Shaping a nanobody against a DUF1330 protein

The surface this nanobody covers takes in a helical stretch, the loop leading into it, and nearby strands and loops, with nonpolar side chains set among polar and charged ones. It belongs to a DUF1330 domain-containing protein from Actinomycetota, and the sequence shown may be just one domain of that protein.

Target sequence: MATLVVLSTPRVGEEEALQTYVQQVMPLLVGAGGTVVKRVGITDVVAGSPGPGFVFVMDFEKVTTIQDVFRSPAYAALIPVRDRGFERMEILITEDLPSTGG

Starting nanobody, 119 residues: QVQLAETGGGLVQPGGARTLSCAASESLPNIIFVGWYRQAPGKPRELVAEINRGDTKKYGDSLKGRFTISRDNAANTVNLQMNNLAPEDTALYYCNAKSFEGFVFQDYWGQGTQVTVSS

In silico complex, binder last:
């Protein structure tokens, strides 16, 4: 089980680019077998830098599935519109940690 | 149904200042941008200022420096401070909120508050 975590800050005034990116990246992610877990807006930053705005969480079968989406030519074509629509974006590919119960 | 309420309009002398305030009737969970637009008689509606959920701002090209948008989280308002007002700033000022739902932006508009700058 692998999890995609995205922290994003929309760029003011770039609504069309933001919308285009989300509308086009979501079919790539869902088509690869991703399932949306959570979408949240950041209200407060308790510690650290100012928050990125939003957190998006999506589950996948395995890490390589996520890697293949982001390495694909289809995703590469979205990078210009991504960078126009978002002031900041952090895309994290993660996997489950082993259980420590014992 | 969300309603946006603008306050702070009125008559002001040239060189004067005004603060407009925008409040939502209820919380919108997916608001991405809040902003102010204006429409002068015979002109198209134009952007005055817009702010994201953080502190990043954008101003209309000819308005930078005289107008400041800010968020008041305690009052749950978005404010537009207008300084050194001139007759060309006379317009109906609208609050706008943009939510992102179903991968599409939805616009919410206030009814507008009139600012009139006259000598």
């Amino acid at each position: 089980m692998a999890t995609l975590v995205v922290l994003s800050t929309p760029r003011v005034g770039e609504e069309e680019a933001l919308q285009t990116y989300v509308q086009q990246v979501m079919p790539l992610l869902v088509g690869a077998g991703g399932t949306v877990v959570k979408r949240v807006g950041i209200t407060d930053v308790v510690a650290g830098s100012p928050g990125p705005g939003f957190v998006f969480v999506m589950d996948f079968e395995k890490v390589t599935t996520i890697q293949d989406v982001f390495r694909s030519p289809a995703y590469a074509a979205l990078i210009p519109v991504r960078d126009r629509g978002f002031e900041r974006m952090e895309i994290l590919i993660t996997e489950d940690l082993p259980s420590t119960g014992g | 149904q969300v309603q946006l309420a603008e306050t702070g309009g009125g008559l002001v002398q040239p060189g004067g200042a005004r603060t407009l305030s925008c409040a939502a009737s209820e919380s919108l969970p997916n608001i991405i941008f809040v902003g102010w637009y204006r429409q002068a008689p015979g002109k198209p509606r134009e952007l005055v200022a817009e702010i994201n959920r953080g502190d990043t701002k954008k101003y209309g090209d000819s308005l930078k420096g005289r107008f400041t948008i800010s968020r008041d989280n305690a009052a749950n308002t978005v404010n537009l401070q207008m300084n050194n007002l001139a007759p060309e700033d006379t317009a109906l000022y609208y609050c706008n909120a943009k939510s992102f739902e179903g991968f599409v932006f939805q616009d919410y508009w206030g009814q507008g508050t009139q600012v009139t700058v006259s000598s």

All structures and binding effects here are computed rather than measured, so they may be mistaken. Residues are numbered sequentially along each chain, without an antibody numbering scheme.

At the start, the binder's CDR1 loop lies against target P10 to V12, E15 and F54. CDR2 meets the target's P10 to G13 loop, along with G41, I42, F54 and E87, while CDR3 follows the target helix from E15 to M26. Each candidate adds substitutions to the current lead, initially the starting nanobody, and is compared with it.

1. With T56S in place, the binder plausibly binds the target better. In CDR2, threonine hydrogen-bonds to target E87 and rests against both E87 and V12. Serine keeps the hydrogen bond and gives up the packing, which suggests that the hydroxyl is useful here and the methyl group dispensable. The contacts alone do not explain the gain. This candidate becomes the current lead.

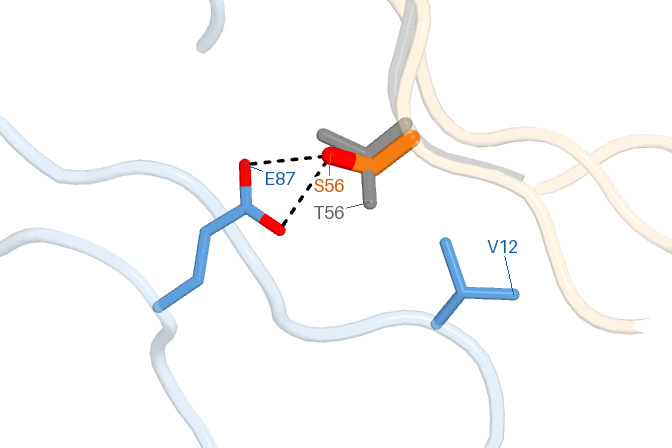
T56S beside target V12 and E87, with the old side chain in gray, the new one in orange and target residues in blue. Here and below, any dashes link polar atoms that lie close in one sampled model; the discussion ignores those that don't recur across predictions.

2. For the F33Y/S56N/F103V/V104N variant, the predicted strength of binding shrinks sharply. In CDR1, Y33 trades packing against target R11 for a hydrogen bond to its backbone, and in CDR2, N56 still bonds to target E87. In CDR3, V103 keeps the phenylalanine's helix contacts, while N104 leaves target Q19 to bond with Q23. Little here accounts for so large a drop. The new polar groups may cost more to pull out of water than their bonds repay, but no single substitution can be blamed.

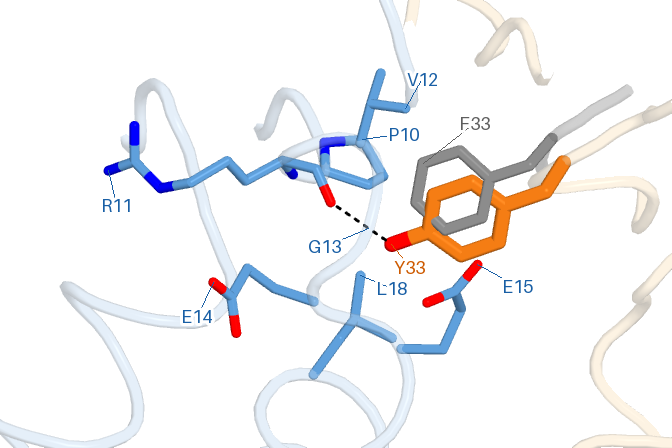
F33Y with target residues P10 through E15 and L18.

3. The binder with G54W is a weaker predicted hit than the current lead. Glycine in CDR2 only grazes target P52, whereas tryptophan spreads over target P10, P52, G53 and F54 and bonds to the backbone of I42. Meanwhile, the binder's R53 loses its own hold on target I42 and F54. The large ring seems to displace its neighbor, so a longer set of contacts need not mean a better fit.

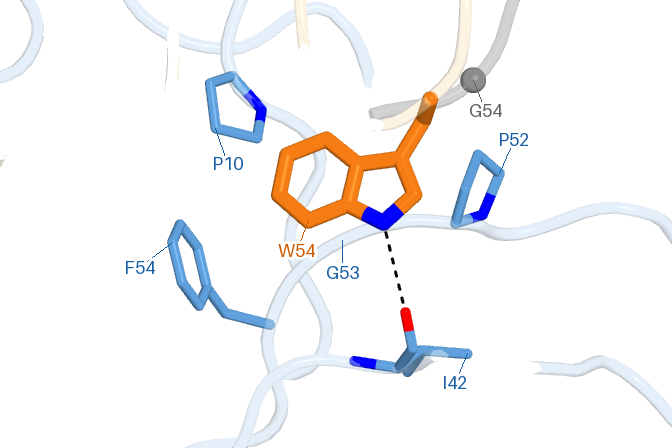
G54W with target P10, I42, P52, G53 and F54.

4. With N30P, the binder likely ranks alongside the current lead. Neither residue makes lasting contact with the target from this CDR1 position. Proline restricts the backbone, which the loop apparently tolerates without benefit, and the lead keeps N30.

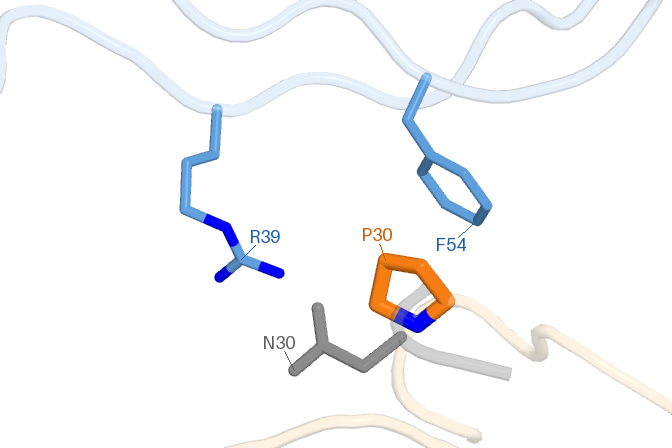
N30P with target R39 and F54.

5. Here's the takeaway for N52M/F103H: predicted binding deteriorates. The binder's N52 hydrogen-bonds to the backbone of target P10 and leans on V12. Methionine touches target P10 and P52 but cannot supply that bond, and the bonds from binder R53 to target I42 and binder S56 to target E87 also disappear. H103 keeps the phenylalanine's contacts. A disturbed CDR2 network is a reasonable suspect, though placing a more polar ring against target V22 and M26 could contribute too.

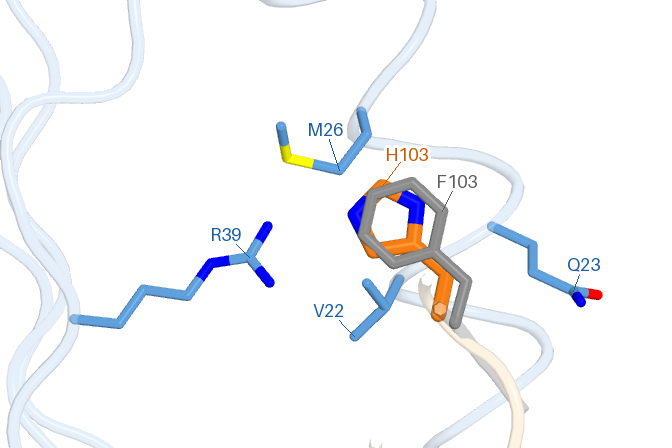
F103H with target V22, Q23, M26 and R39.

6. Per the model, R53A/F105L probably enhances recognition of the target. Alanine gives up the arginine's contacts with target I42 and F54. In CDR3, leucine retains packing against target E15 and the backbone bond to Q19, but sheds the ring's packing against L18 and Q19. Binder F100 and V104 also come away from target Q19. In return, binder F33 reaches target L18, binder P29 meets target T43, and binder N52 bonds to target E87. Trimming two large side chains may let the loops settle differently, though the credit cannot be divided. Both substitutions enter the lead.

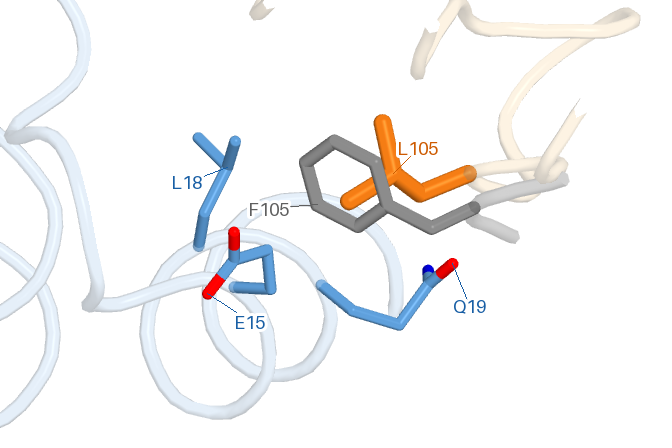
F105L with target E15, L18 and Q19.

7. With E50F/L105N in place, the binder plausibly binds much worse. In the lead, binder E50 touches target V12 and bonds to the backbone of G13, despite sitting near the like-charged E15, while binder L105 lies against that E15. The variant cannot be placed reliably on the target, so its contacts are unknown. Losing the glutamate's hydrogen bond, the leucine's nonpolar surface, or both could be responsible.

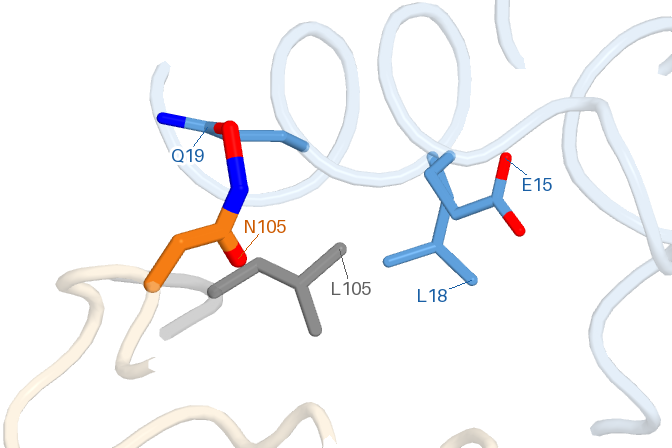
L105N with target E15, L18 and Q19.

8. For the P29S/I32T/K57T/F103L variant, the computed strength of binding grows. In CDR1, S29 keeps the contact with target T43, and T32 stays on target P10 while releasing F54. Position 57 only brushes target V12 before and after. L103 still covers target V22 and M26, but exchanges R39 for Q23, and its backbone bond moves from Q19 to Q23. Binder F100 regains target Q19, binder N52 replaces E50 against target V12, and binder G102 loses a backbone bond to target R39. Leucine may seat CDR3 more comfortably along the helix, but the gain belongs to the group, and all four are carried forward.

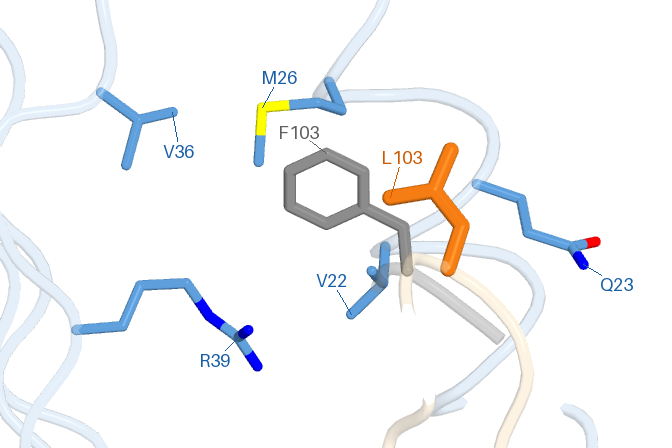
F103L with target V22, Q23, M26, V36 and R39.

9. The binder with F33Q/G54F is a far weaker predicted hit, and it adopts a different pose. Binder F33 spans target P10, R11, V12, E15 and L18, whereas glutamine reaches only V12. The new phenylalanine at binder position 54 lands on target T9, G51, E87 and R88. Removing a central ring may unseat the binder, but bulk at 54 already fared poorly with tryptophan, so either change could matter.

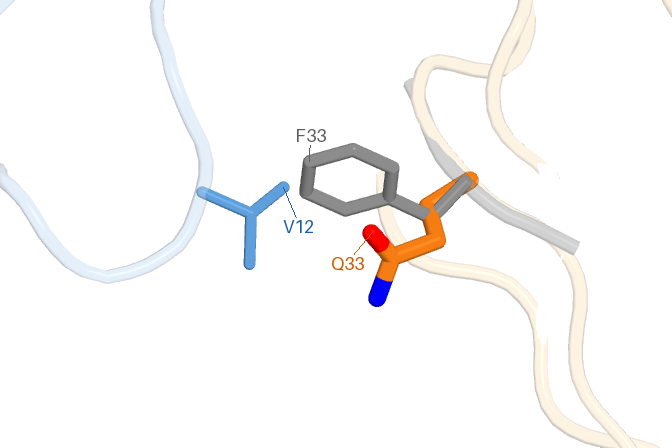
F33Q beside target V12, with the old binder laid onto the new pose.

10. With T32S, the binder likely ranks level with the current lead. Threonine rests on target P10, while serine only skims target P10 and F54. That bit of packing appears to contribute little, and the lead keeps T32.

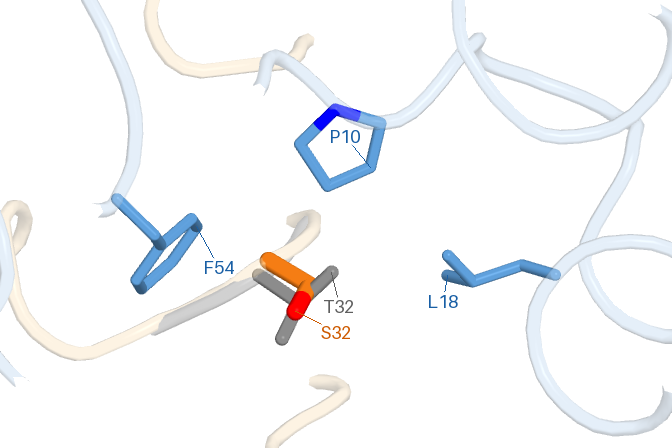
T32S with target P10, L18 and F54.

11. The takeaway for L105A is that predicted binding deteriorates badly. Leucine lies against target E15 and Q19 and makes a backbone bond to Q19. Alanine keeps only the packing against Q19. The effect spreads along CDR3, with binder F100 losing target V22 and binder L103 losing both its packing and its backbone bond at target Q23. Since this substitution stands alone, it is good evidence that a sizeable side chain at 105 helps hold the whole loop against the helix.

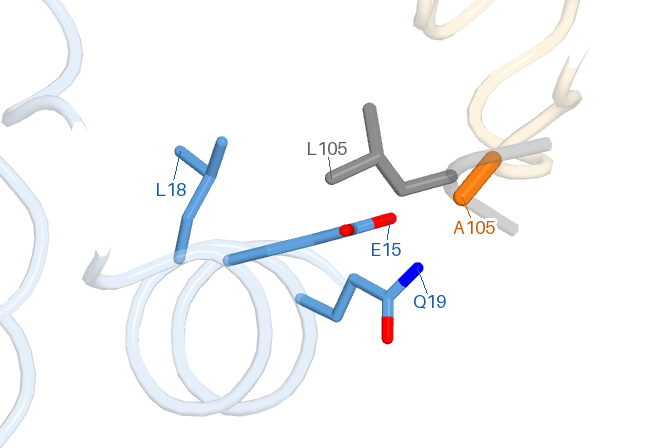
L105A with target E15, L18 and Q19.

12. Per the model, K58V probably leaves recognition of the target intact. The CDR2 lysine touches target V12 and G13, and valine touches only V12. Binder E50 also takes over from N52 against that target valine. A nonpolar contact seems sufficient here, with no evident need for the positive charge. The lead retains K58.

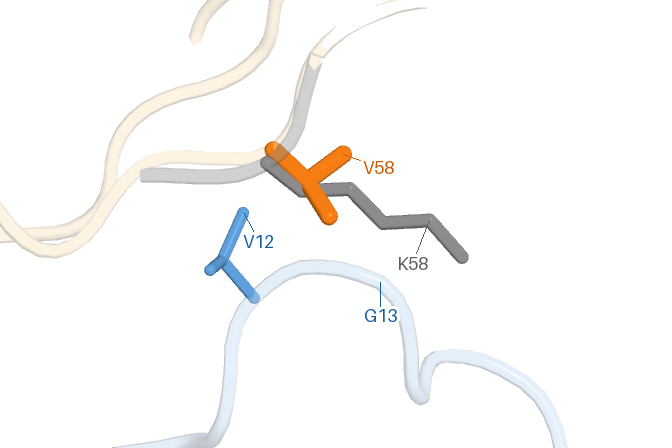
K58V with target V12 and G13.

13. With G54V/V104T in place, the binder plausibly binds about as well as before. V54 makes contact with target T9, which glycine only grazes, while binder K58 slips off target G13. Position 104 stays at the fringe of target Q19 and Q23 with either residue. The small gain and loss may balance, and neither substitution is kept.

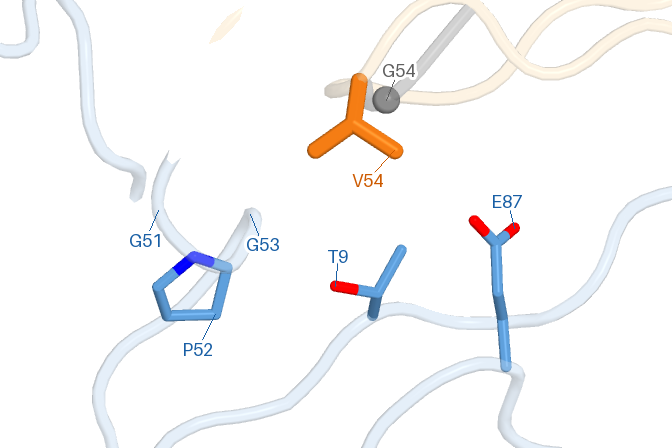
G54V with target T9, G51, P52, G53 and E87.

14. For the S29D/E50I/G54N/F100Y variant, the expected strength of binding falls steeply. D29 adds target I42 to its contact with T43, and N54 meets target P52 and bonds to E87. I50 touches target V12 but forfeits the bond to the G13 backbone. Y100 keeps target V22, loses L18, and swaps packing for a hydrogen bond at Q19. Binder L103 also stops packing against target V22 and Q23, and binder K58 leaves target G13. New polar contacts seem poor compensation for a loosened grip on helix and loop, though the cause is not isolated.

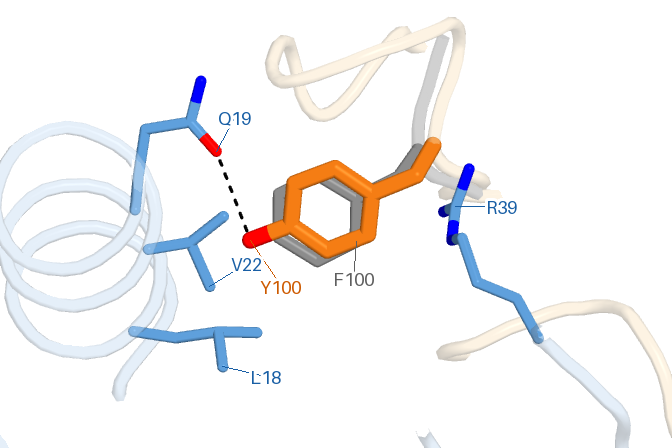
F100Y with target L18, Q19, V22 and R39.

15. The binder with V104T alone is a comparable predicted hit to the current lead. Threonine is close to valine in shape, and both make only glancing contact with target Q19 and Q23. The hydroxyl finds no steady partner on the target, and the lead stays as it is.

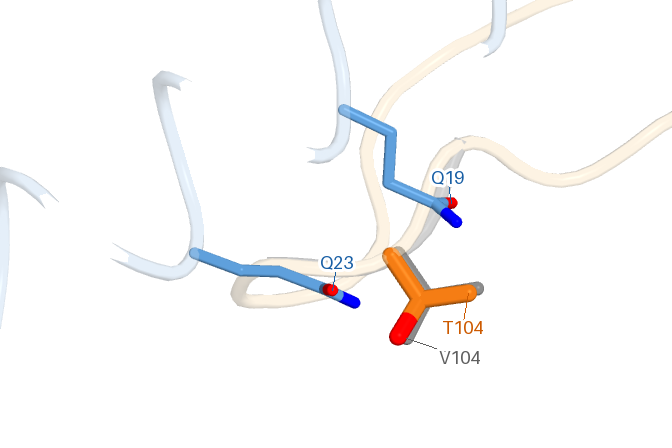
V104T with target Q19 and Q23.

16. With G54V alone, the binder likely ranks beside the current lead. Valine again reaches target T9 as binder K58 loses target G13. Together with the previous candidate, this suggests that the earlier pair hid no opposing effects. Position 54 seems to have room for a modest side chain, but G54 stays.

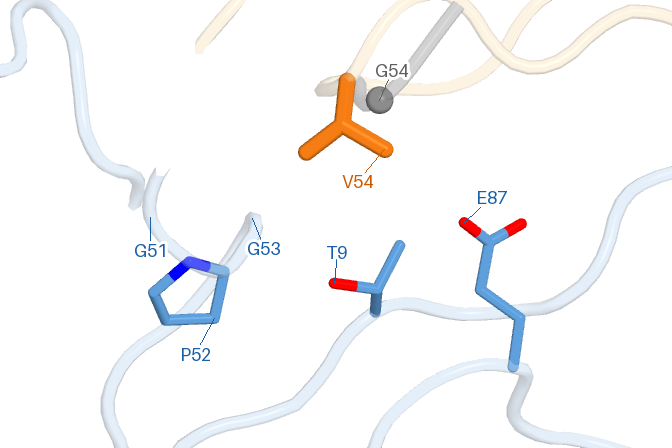
G54V on its own, with target T9, G51, P52, G53 and E87.

17. Here's the takeaway for I51V: predicted binding holds steady. Both CDR2 side chains are marginal to target V12, so shortening this one changes little. Binder K58 again loses target G13 at no apparent cost, which hints that this contact is minor. The lead keeps I51.

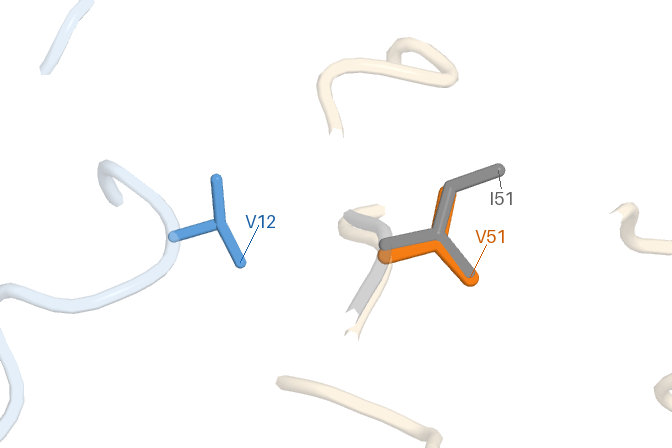
I51V beside target V12.

18. Per the model, S29F/N52V/A53I/K98N probably impairs recognition severely. In the lead, binder S29 touches target T43, binder A53 skims target P52 and G53, and binder K98 in CDR3 lies against target E15. Binder N52 rests on target V12 and bonds to E87 and the P10 backbone. No dependable pose emerges for the variant, so any explanation is tentative. Valine cannot make the asparagine's side-chain bonds, positions 29 and 53 gain bulk, and a positive charge beside target E15 is removed.

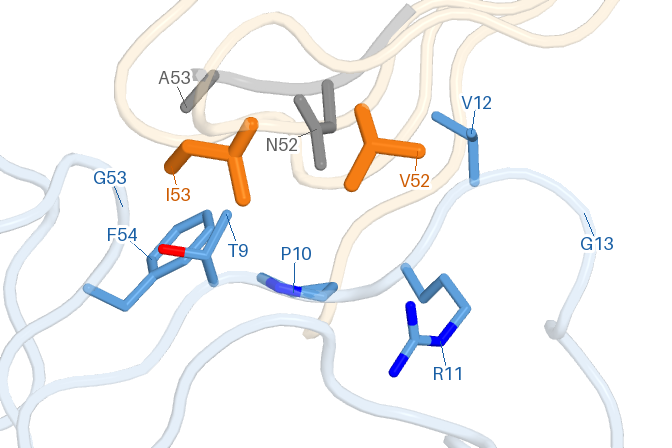
N52V and A53I with target T9 through G13, G53 and F54, the variant laid onto the earlier design's pose.

The best design overall is candidate 8, which carries P29S/I32T/R53A/T56S/K57T/F103L/F105L. It is predicted to bind far better than the starting nanobody, and its interface is modelled with confidence.

Final sequence: QVQLAETGGGLVQPGGARTLSCAASESLSNITFVGWYRQAPGKPRELVAEINAGDSTKYGDSLKGRFTISRDNAANTVNLQMNNLAPEDTALYYCNAKSFEGLVLQDYWGQGTQVTVSS

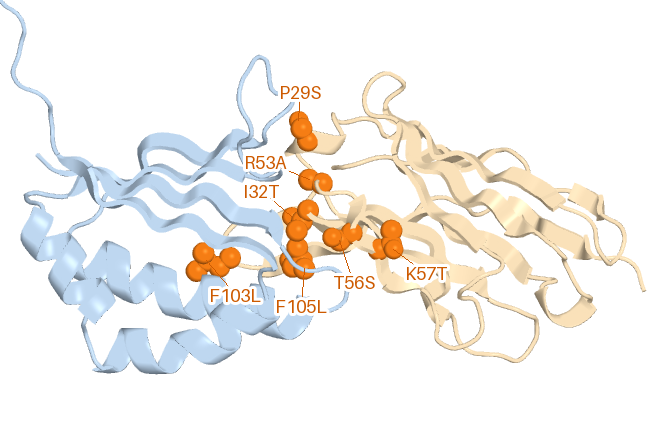
The whole final complex, with the target in pale blue, the binder in pale orange and side chains that differ from the start as orange spheres.

So what does this target want? Along its helix, the predictions favor nonpolar side chains from CDR3: binder F100 over target L18, Q19 and V22, binder L103 over target V22, Q23 and M26, and binder L105 over target E15 and Q19. Backbone bonds from the two leucines to target Q23 and Q19 complete the fit. The clearest evidence is at 105, where leucine serves but alanine appears too small. Binder F33 bridges the target's helix and preceding loop, with binder K98 alongside target E15.

Around that loop, the predictions favor well-placed polar groups: binder E50 for the target G13 backbone, binder N52 for the target P10 backbone and E87, and binder S56 for the same E87. Every candidate that replaces binder F33, E50, N52 or F100 does worse, although always with other substitutions present, so keeping them is a cautious inference.

At the edges, the favored design has small residues at binder positions 29, 32, 53 and 54, while 30, 51, 58 and 104 tolerate the changes tried singly. The predictions argue against a large aromatic at 54, against cutting 105 down to alanine, and against trading established packing or backbone bonds for new contacts simply because there are more of them.